# Mutations in a nanobody directed at an organic solvent tolerance-like domain

The starting design was a nanobody modelled against an organic solvent tolerance-like N-terminal domain-containing protein from Alphaproteobacteria. All structures and outcomes described here were computed, and none was measured.

Target sequence: MKKISIVLLFFLLYLNAYAEPRKPIEILADSMEWNKQLGQAIATGNAKAIQGQTTIKANKIIAVLSEDNSQQIKELQAIGKVVFLKDKQLATGDKATYYINQDKVIITGNVELKRDGNIIKGEKLIIDFLTGLSKMEASGTNQKVKMKYNTE

Starting nanobody sequence: DVQLVESGGGLVQAGGSLRLSCAASGFTFSDYFMYWGRQAPGKGREWVSGISAERDSRAYASSVKGRFTISRDNAKNTLYLQMNNLKPEDTALYYCVKGKGGSFIFTGGGLAGGYWGQGTQVTVSS

Predicted structure:
Amino acid sequence: MKKISIVLLFFLLYLNAYAEPRKPIEILADSMEWNKQLGQAIATGNAKAIQGQTTIKANKIIAVLSEDNSQQIKELQAIGKVVFLKDKQLATGDKATYYINQDKVIITGNVELKRDGNIIKGEKLIIDFLTGLSKMEASGTNQKVKMKYNTE
Amino acid sequence: DVQLVESGGGLVQAGGSLRLSCAASGFTFSDYFMYWGRQAPGKGREWVSGISAERDSRAYASSVKGRFTISRDNAKNTLYLQMNNLKPEDTALYYCVKGKGGSFIFTGGGLAGGYWGQGTQVTVSS
């Protein structure tokens, strides 16, 4: 029973669990649509979402609310010219889903990850920020990407 | 002191139009993201539309998109809501709301914080 939300547009309750307050999510775009029935906010055109040190940019970002009574954003879906930045990791691709409560991102389509001066390319990237594990999958028959380090 | 004075409400038949205005004072209007919220009888407050200070970006609830247009005149410190094709379910007290900064901050399904005006009543008859 932990959830995190506070105001403008929200705060978290500090008290009833060991849940930490979630940082607010700022969403900017050329236009936005809020659909209460679907529990979605749709940001279209030069869309950007910021939460603490996490930044997502795309042509379109969909913020999906939890189905429970918390009404917190559970995930951000980014579509088109995606740029994802967190913890000095810069990833680009065609689509991304950031699962906020799991602190995990999945990026697909022409994926490029820049980390520690290295550039890794593939078709699907999974980064789990809680475990620190990353997995890049190439196109075609390979299900896993082997990382190459340039030591020179 | 922050003041937000809404006007332009009234009684209108379904399919009709109204234009709401909000005169703002007591703060630098052009620095802030501004909103319209509403509260229908027996319902909680809900977000209707917002407009950014800097990027001139606009946001709409799906129930009003395509019918309502938010705008602002920073030289006149005035926020507007053009409401076309009004429906009985648009009946509500409409509030002008000053945001806390220049950016729209979304943390869930509603408006929170900021300074709310006194509201102007919009009643749409069948």
């Amino acid at each position: 029973m932990k959830k995190i939300s506070i105001v403008l547009l929200f705060f978290l309750l500090y008290l009833n669990a060991y849940a930490e307050p979630r940082k607010p999510i700022e969403i900017l775009a050329d236009s936005m649509e809020w659909n209460k029935q679907l529990g979605q906010a749709i940001a279209t055109g030069n869309a950007k979402a910021i939460q603490g040190q996490t930044t997502i940019k795309a042509n379109k970002i969909i913020a999906v609310l939890s189905e429970d009574n918390s009404q917190q954003i559970k995930e951000l879906q980014a579509i088109g010219k995606v740029v994802f930045l967190k913890d000095k990791q810069l990833a680009t691709g065609d689509k991304a889903t950031y699962y906020i409560n799991q602190d995990k991102v999945i990026i697909t389509g022409n994926v490029e990850l820049k980390r520690d001066g290295n550039i890794i390319k593939g078709e699907k990237l999974i980064i789990d920020f809680l475990t620190g594990l990353s997995k890049m999958e190439a196109s075609g028959t390979n299900q896993k990407v082997k990382m190459k380090y340039n030591t020179e | 002191d922050v003041q937000l004075v809404e006007s332009g409400g009234g009684l209108v038949q379904a399919g009709g139009s109204l234009r709401l205005s909000c005169a703002a004072s007591g703060f630098t209007f052009s620095d802030y993201f501004m909103y319209w919220g509403r509260q229908a009888p027996g319902k909680g407050r809900e977000w209707v539309s917002g407009i950014s200070a800097e990027r001139d970006s606009r946001a709409y609830a799906s129930s009003v998109k395509g019918r309502f247009t938010i705008s602002r005149d920073n030289a006149k410190n005035t926020l507007y809501l053009q409401m076309n094709n009004l429906k009985p379910e648009d009946t509500a007290l409409y509030y002008c709301v000053k945001g806390k900064g220049g950016s729209f901050i979304f943390t869930g399904g509603g408006l929170a914080g900021g300074y709310w005006g006194q509201g102007t009543q919009v009643t749409v008859s069948s």

Numbering is sequential along each chain, not by an antibody scheme, and residues belong to the binder unless assigned to the target.

The nanobody sat against two target strands. R58 in CDR2 and framework Y60 made backbone hydrogen bonds along the strand bearing target M32 and W34, supported by S62 and a salt bridge from K65 to target E33. In CDR3, the backbones of F104 and F106 paired with target I27 and I25, respectively. The F106 ring lay in a hydrophobic patch formed by target I27, W34, A41, L65 and I73.

1. A59→G + T107→P was expected to leave binding about the same, and the starting design remained the running best. A59 had rested against target M32, while T107 had only grazed target Q71 and Q72. The mutant could not be placed reliably, so its contacts offered no explanation.

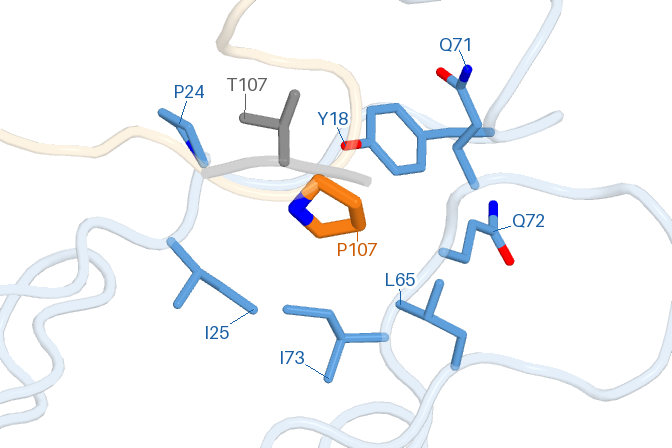
T107→P near target Q71, Q72 and I73, with the old side chain in gray, the new one in orange and target residues in blue. Only one of the repeated predictions is pictured each time, with dashes for its possible hydrogen bonds; a bond that most other predictions lack is treated as absent in the text.

2. S103→Y + G114→A was expected to hurt and was dropped. S103 had hydrogen-bonded to target E26, whereas G114 had no lasting contact. A bulky tyrosine may have been unable to reproduce serine's short polar contact, although the mutant had no dependable pose in which to check this.

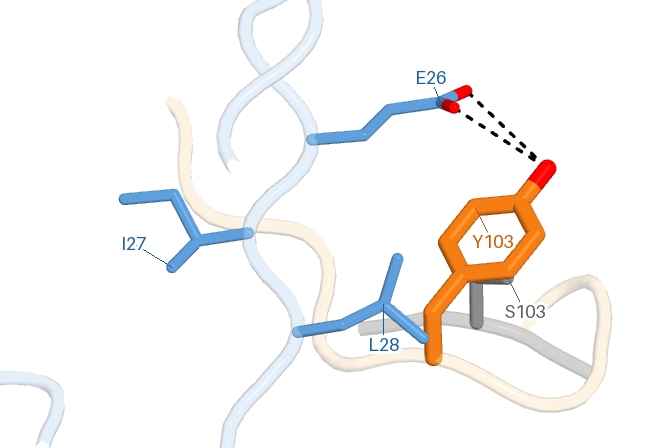
S103→Y beside target E26, I27 and L28.

3. The mutant Y35→I + G109→R + L111→V was expected to be a weaker binder than the starting design. Of the original residues, only G109 had reached the target, brushing its Q71. With so little direct contact before and an uncertain placement afterwards, the loss went unexplained.

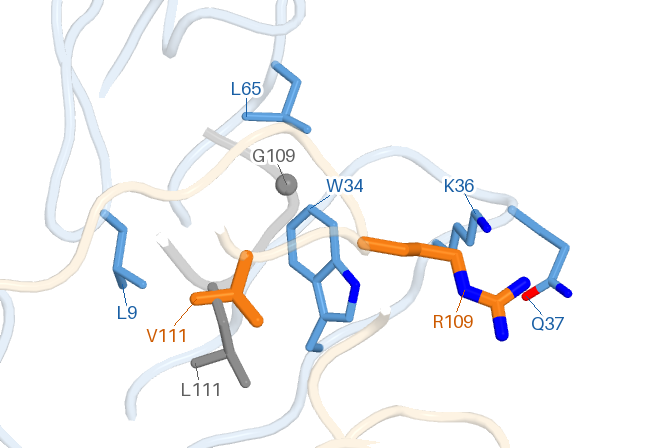
G109→R and L111→V laid onto the earlier design's pose, with target W34, K36, Q37 and L65.

4. E54→D + D56→R + A59→G was expected to help, and this mutant became the running best. Position 54 stayed off the target, and position 56 remained in marginal contact with target D30. Removing the methyl group at 59 reduced contact with target M32. Arginine may have suited the acidic target D30 better than aspartate did, but no salt bridge appeared, and no single mutation could be credited.

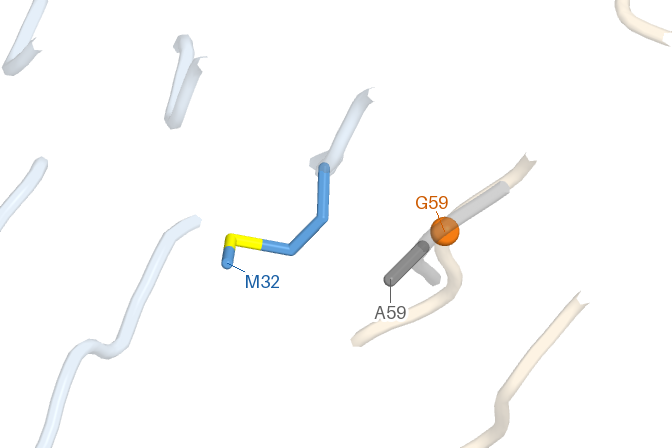
A59→G next to target M32.

5. With G59→T + L111→I, the nanobody was expected to be a much weaker binder. In the running best, G59 had skimmed target M32 and L111 had lain against target W34. No reliable pose emerged for the mutant. Both new side chains branch close to the backbone and might have crowded the neighboring strand pairing.

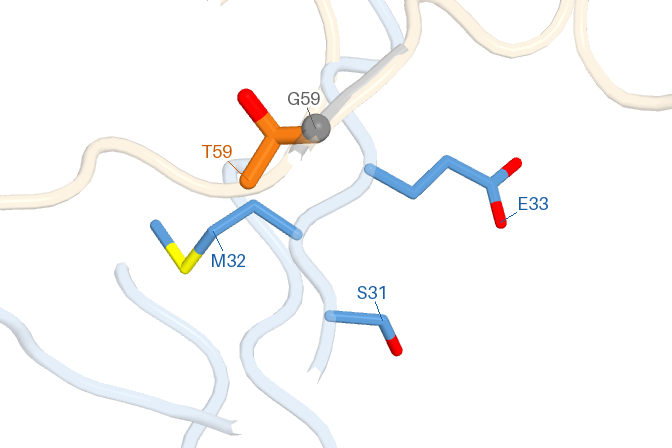
G59→T superimposed on the earlier design's pose, beside target S31, M32 and E33.

6. F104→L + L111→Y was expected to make little difference and was not kept. F104 had paired with the backbone of target I27 and leaned on target M32, but leucine only grazed them. Y111 gave up the contact with target W34, and S103 lost its hold on target E26. These losses did not account for the unchanged outcome.

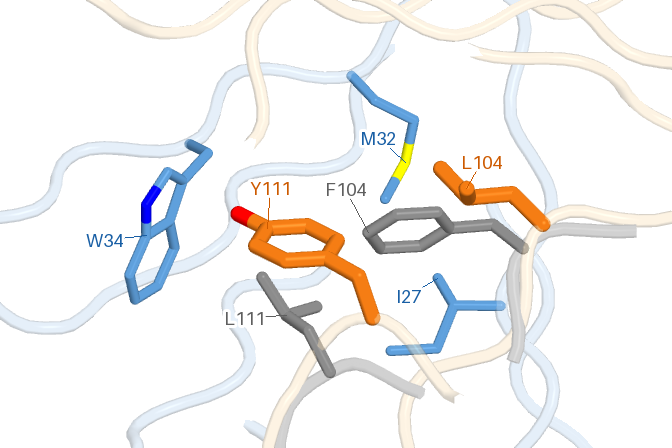
F104→L and L111→Y with target I27, M32 and W34.

7. F104→S + F106→R + L111→I was expected to hurt severely. F104 had covered target M32, F106 had nestled among target I27, A41 and I73, and L111 had met target W34. The mutant's position was unresolved, but a small polar residue and a charged one were plausibly poor substitutes for aromatic rings on so nonpolar a surface.

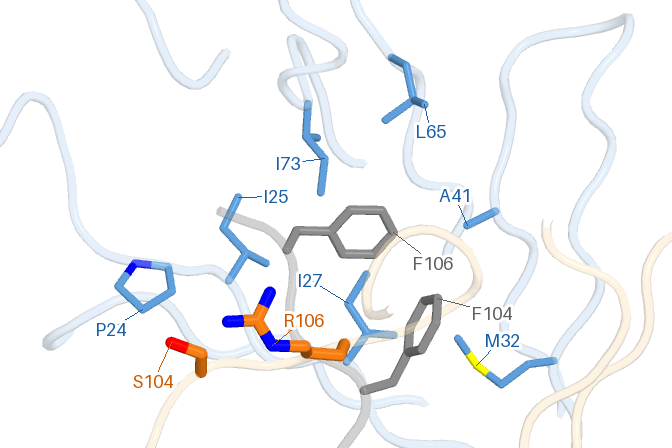
F106→R and F104→S placed on the earlier design's pose, among target I27, M32, A41 and I73.

8. The mutant R55→G + F104→M was expected to be a stronger binder and became the running best. Position 55 made no steady contact in either form. M104 kept the backbone bond to target I27 and touched target W34 as well as M32, although F106 drew away from target A41. The flexible methionine may have fitted this surface better than a rigid ring, but an indirect effect of G55 could not be excluded.

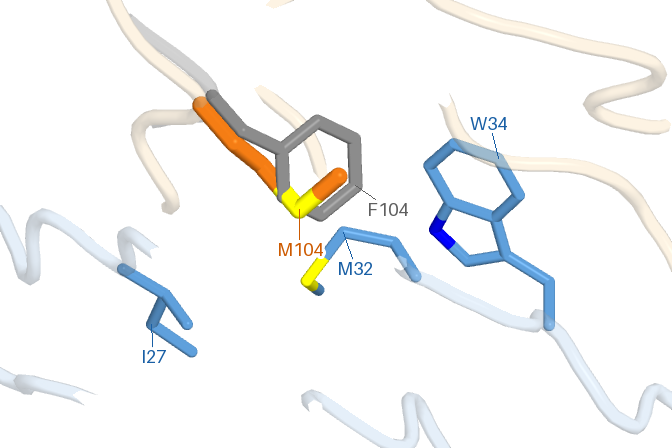
F104→M beside target I27, M32 and W34.

9. S57→T + S103→Y + F106→L was expected to give a weaker binder. T57 retained the hydrogen bond to the backbone of target A29 and added contact with target M32. L106 preserved the contacts of phenylalanine, and I105 gained one with target P24. Y103, however, lay against target L28 without the hydrogen bond to target E26. That loss was a plausible cause, consistent with mutant 2, though neither mutant isolated it.

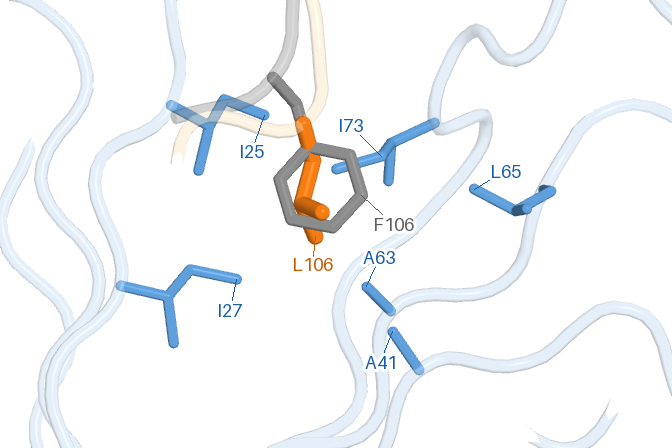
F106→L among target I25, I27, L65 and I73.

10. S57→T + T107→P + G114→A was expected to hurt greatly. S57 had bonded to the backbone of target A29, while T107 and G114 had no persistent partners. The mutant yielded no trustworthy pose. Adding proline and removing glycine both restrict a backbone, so an altered CDR3 shape was one possible reason.

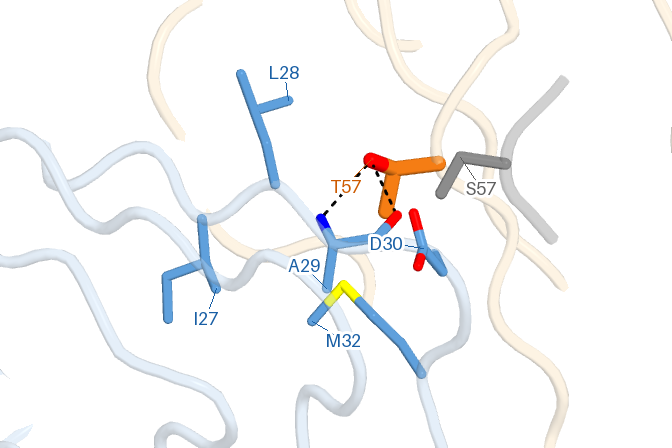
S57→T near target A29, D30 and M32.

11. F106→L + G108→Y + L111→T was expected to help, and all three mutations entered the running best. The pose shifted, and the CDR3 pairing moved along by two residues. Y108, whose glycine predecessor had only brushed target S70 and Q72, took over the backbone bond to target I25 and settled among target I27, A41, L65 and I73. L106 now paired with target I27 and covered target M32 and W34. T111 left target W34, which W47 engaged instead, while S57 and S103 lost their hydrogen bonds to target A29 and E26, respectively. The gain probably came from fuller coverage of the hydrophobic surface. F106→L had not produced this arrangement in mutant 9.

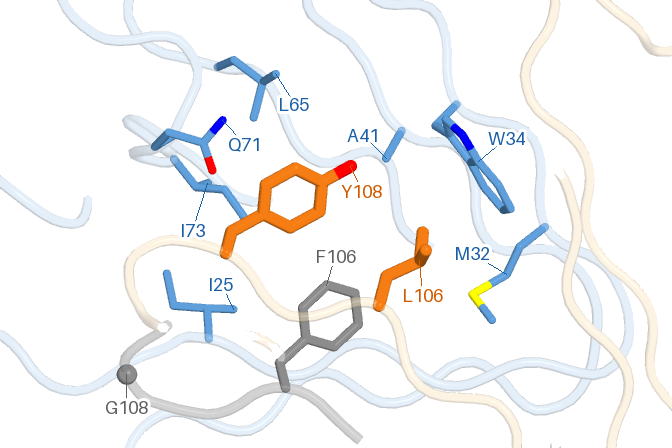
F106→L and G108→Y, with the old binder laid onto the new pose, among target I25, M32, W34, A41, L65 and I73.

12. A much weaker binder was expected from S57→A + R58→K + Y108→W. A57 and K58 kept their predecessors' contacts. W108 still paired with target I25, but its side chain lost target I27 and met target Q71, whose backbone bond with G109 disappeared. The larger ring may have fitted the patch poorly and displaced the adjoining loop.

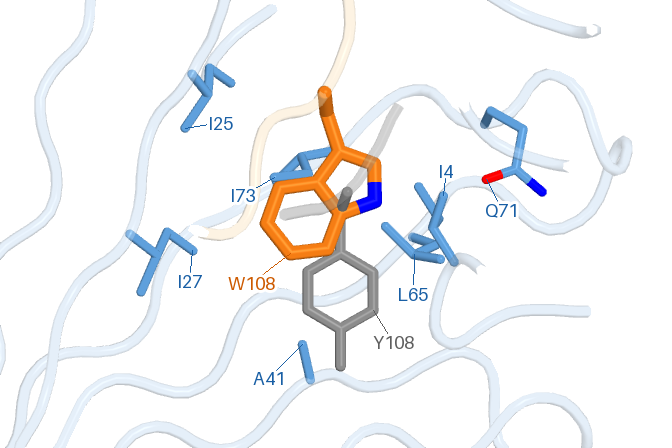
Y108→W with target I27, A41, L65, Q71 and I73.

13. S103→T + I105→W + Y108→D was expected to hurt badly. T103 leaned on target L28, and W105 exchanged that residue for target P24. D108 abandoned the hydrophobic patch and the pairing with target I25, forming a salt bridge to target R22 and a hydrogen bond to the backbone of target I73. L106 also lost its backbone bond to target I27. The new polar contacts apparently could not replace aromatic packing and strand pairing.

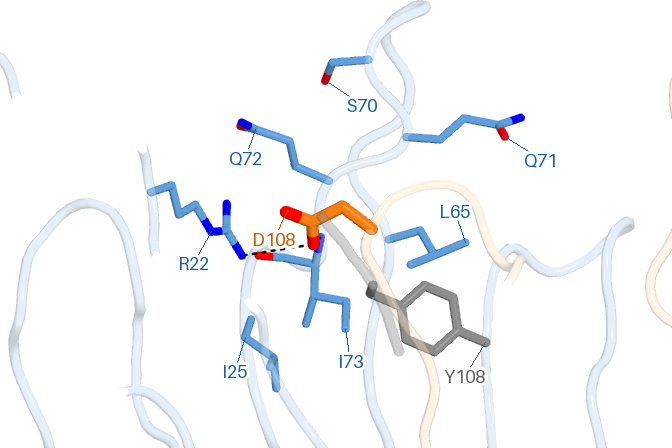
Y108→D near target R22, I25, Q72 and I73.

14. The mutant I105→L + L106→I + G110→E was expected to be a far weaker binder. L105 kept target E26 but lost target L28, and E110 found no steady partner. I106 retained target W34 while losing target M32 and the backbone bond to target I27. The hold of W47 and A61 on target W34 also loosened. Even between isomers, moving a side-chain branch may have been enough to disturb the pairing.

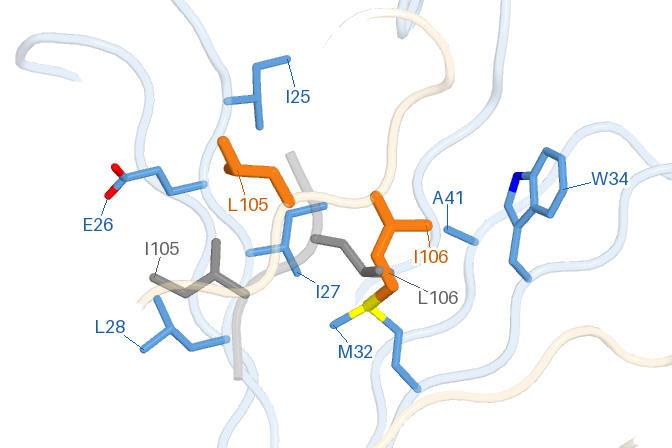
L106→I and I105→L beside target E26, I27, L28, M32 and W34.

15. G50→V + M104→N was expected to hurt substantially. V50 made fuller contact with target W34 than glycine had, but N104 left target M32 and only grazed target L28. S57 and R58 also lost their contacts with target D30. Either the shorter, polar residue at 104 or the added bulk at 50 could have been responsible.

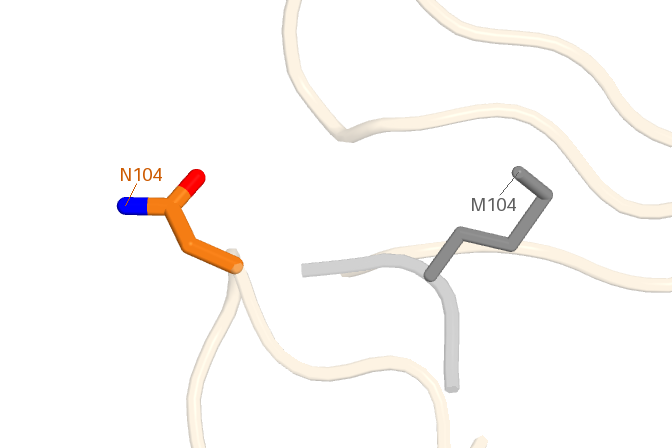
M104→N, with the old binder laid onto the new pose and no target residue near enough to draw.

16. M104→K + Y108→W was expected to yield a much weaker binder. M104 had covered target M32, and Y108 had occupied the hydrophobic patch. The mutant could not be positioned with confidence. Lysine would have brought a charge to a nonpolar contact, and tryptophan may have fitted poorly, as suspected in mutant 12.

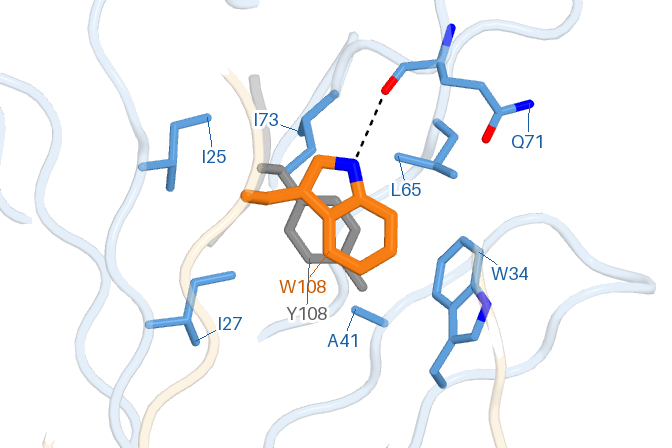
Y108→W among target I25, I27, W34, L65 and I73.

17. G59→A + L106→F + Y108→G, which restored three starting residues, was expected to hurt markedly. A59 pressed against target M32 and W34, and CDR3 slipped back to its earlier register, with F106 pairing with target I25 and G108 skimming target S70 and Q72. S57 and S103 recovered their old hydrogen bonds, but R58 lost its bond to target D30 and I105 left target L28. This supported the inference that the shifted register was the more favorable one.

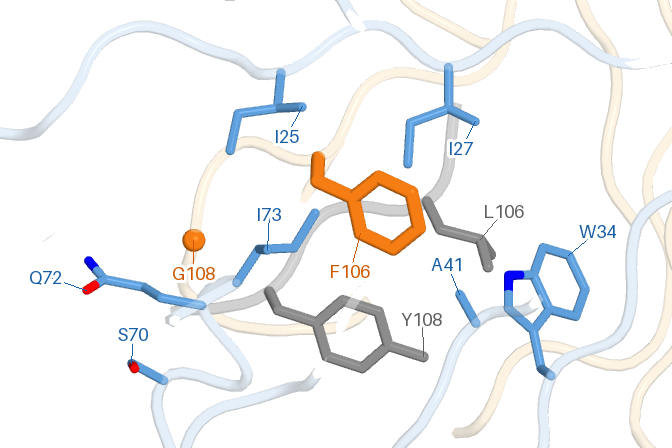
L106→F and Y108→G, with the old binder laid onto the new pose, near target I25, I27, W34 and I73.

The best design overall was mutant 11, which carried E54→D + R55→G + D56→R + A59→G + F104→M + F106→L + G108→Y + L111→T. It was expected to be a far stronger binder than the starting design, although its interface was predicted with only moderate confidence.

Final nanobody sequence: DVQLVESGGGLVQAGGSLRLSCAASGFTFSDYFMYWGRQAPGKGREWVSGISADGRSRGYASSVKGRFTISRDNAKNTLYLQMNNLKPEDTALYYCVKGKGGSMILTYGGTAGGYWGQGTQVTVSS

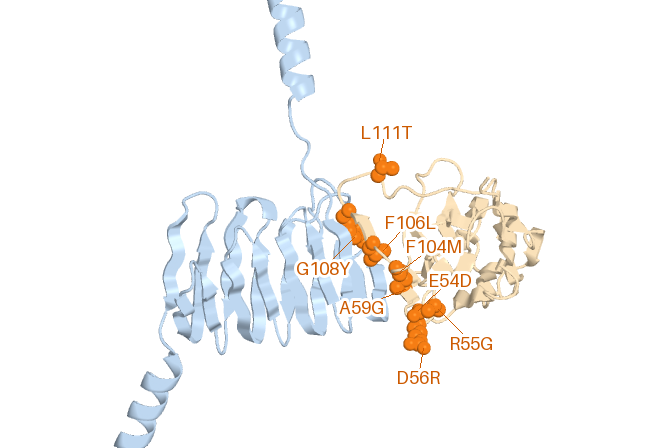
The whole final complex, with the target in pale blue, the binder in pale orange and side chains that differ from the start as orange spheres.

The predictions favored a binder that paired with both target strands and covered the hydrophobic surface beside them. On one side, R58, Y60 and S62 bonded to the backbone from target D30 to W34, with W47 against target W34 and the positive K65 opposite target E33. On the other, L106 and Y108 paired with target I27 and I25, and G109 with target Q71. The preferred side chains were a flexible, nonpolar methionine at 104 over target M32, isoleucine at 105 across target E26 and L28, leucine at 106 against target M32 and W34, and tyrosine at 108 among target I27, A41, L65 and I73.

The predictions disfavored mutants with polar or charged residues at 104, arginine or isoleucine at 106, aspartate, tryptophan or a return to glycine at 108, or branched residues in place of G50 and G59. Because every mutation came with others, these preferences remained inferences. Together they suggested preserving backbone pairing and well-fitted nonpolar contacts ahead of adding polar bonds at the rim.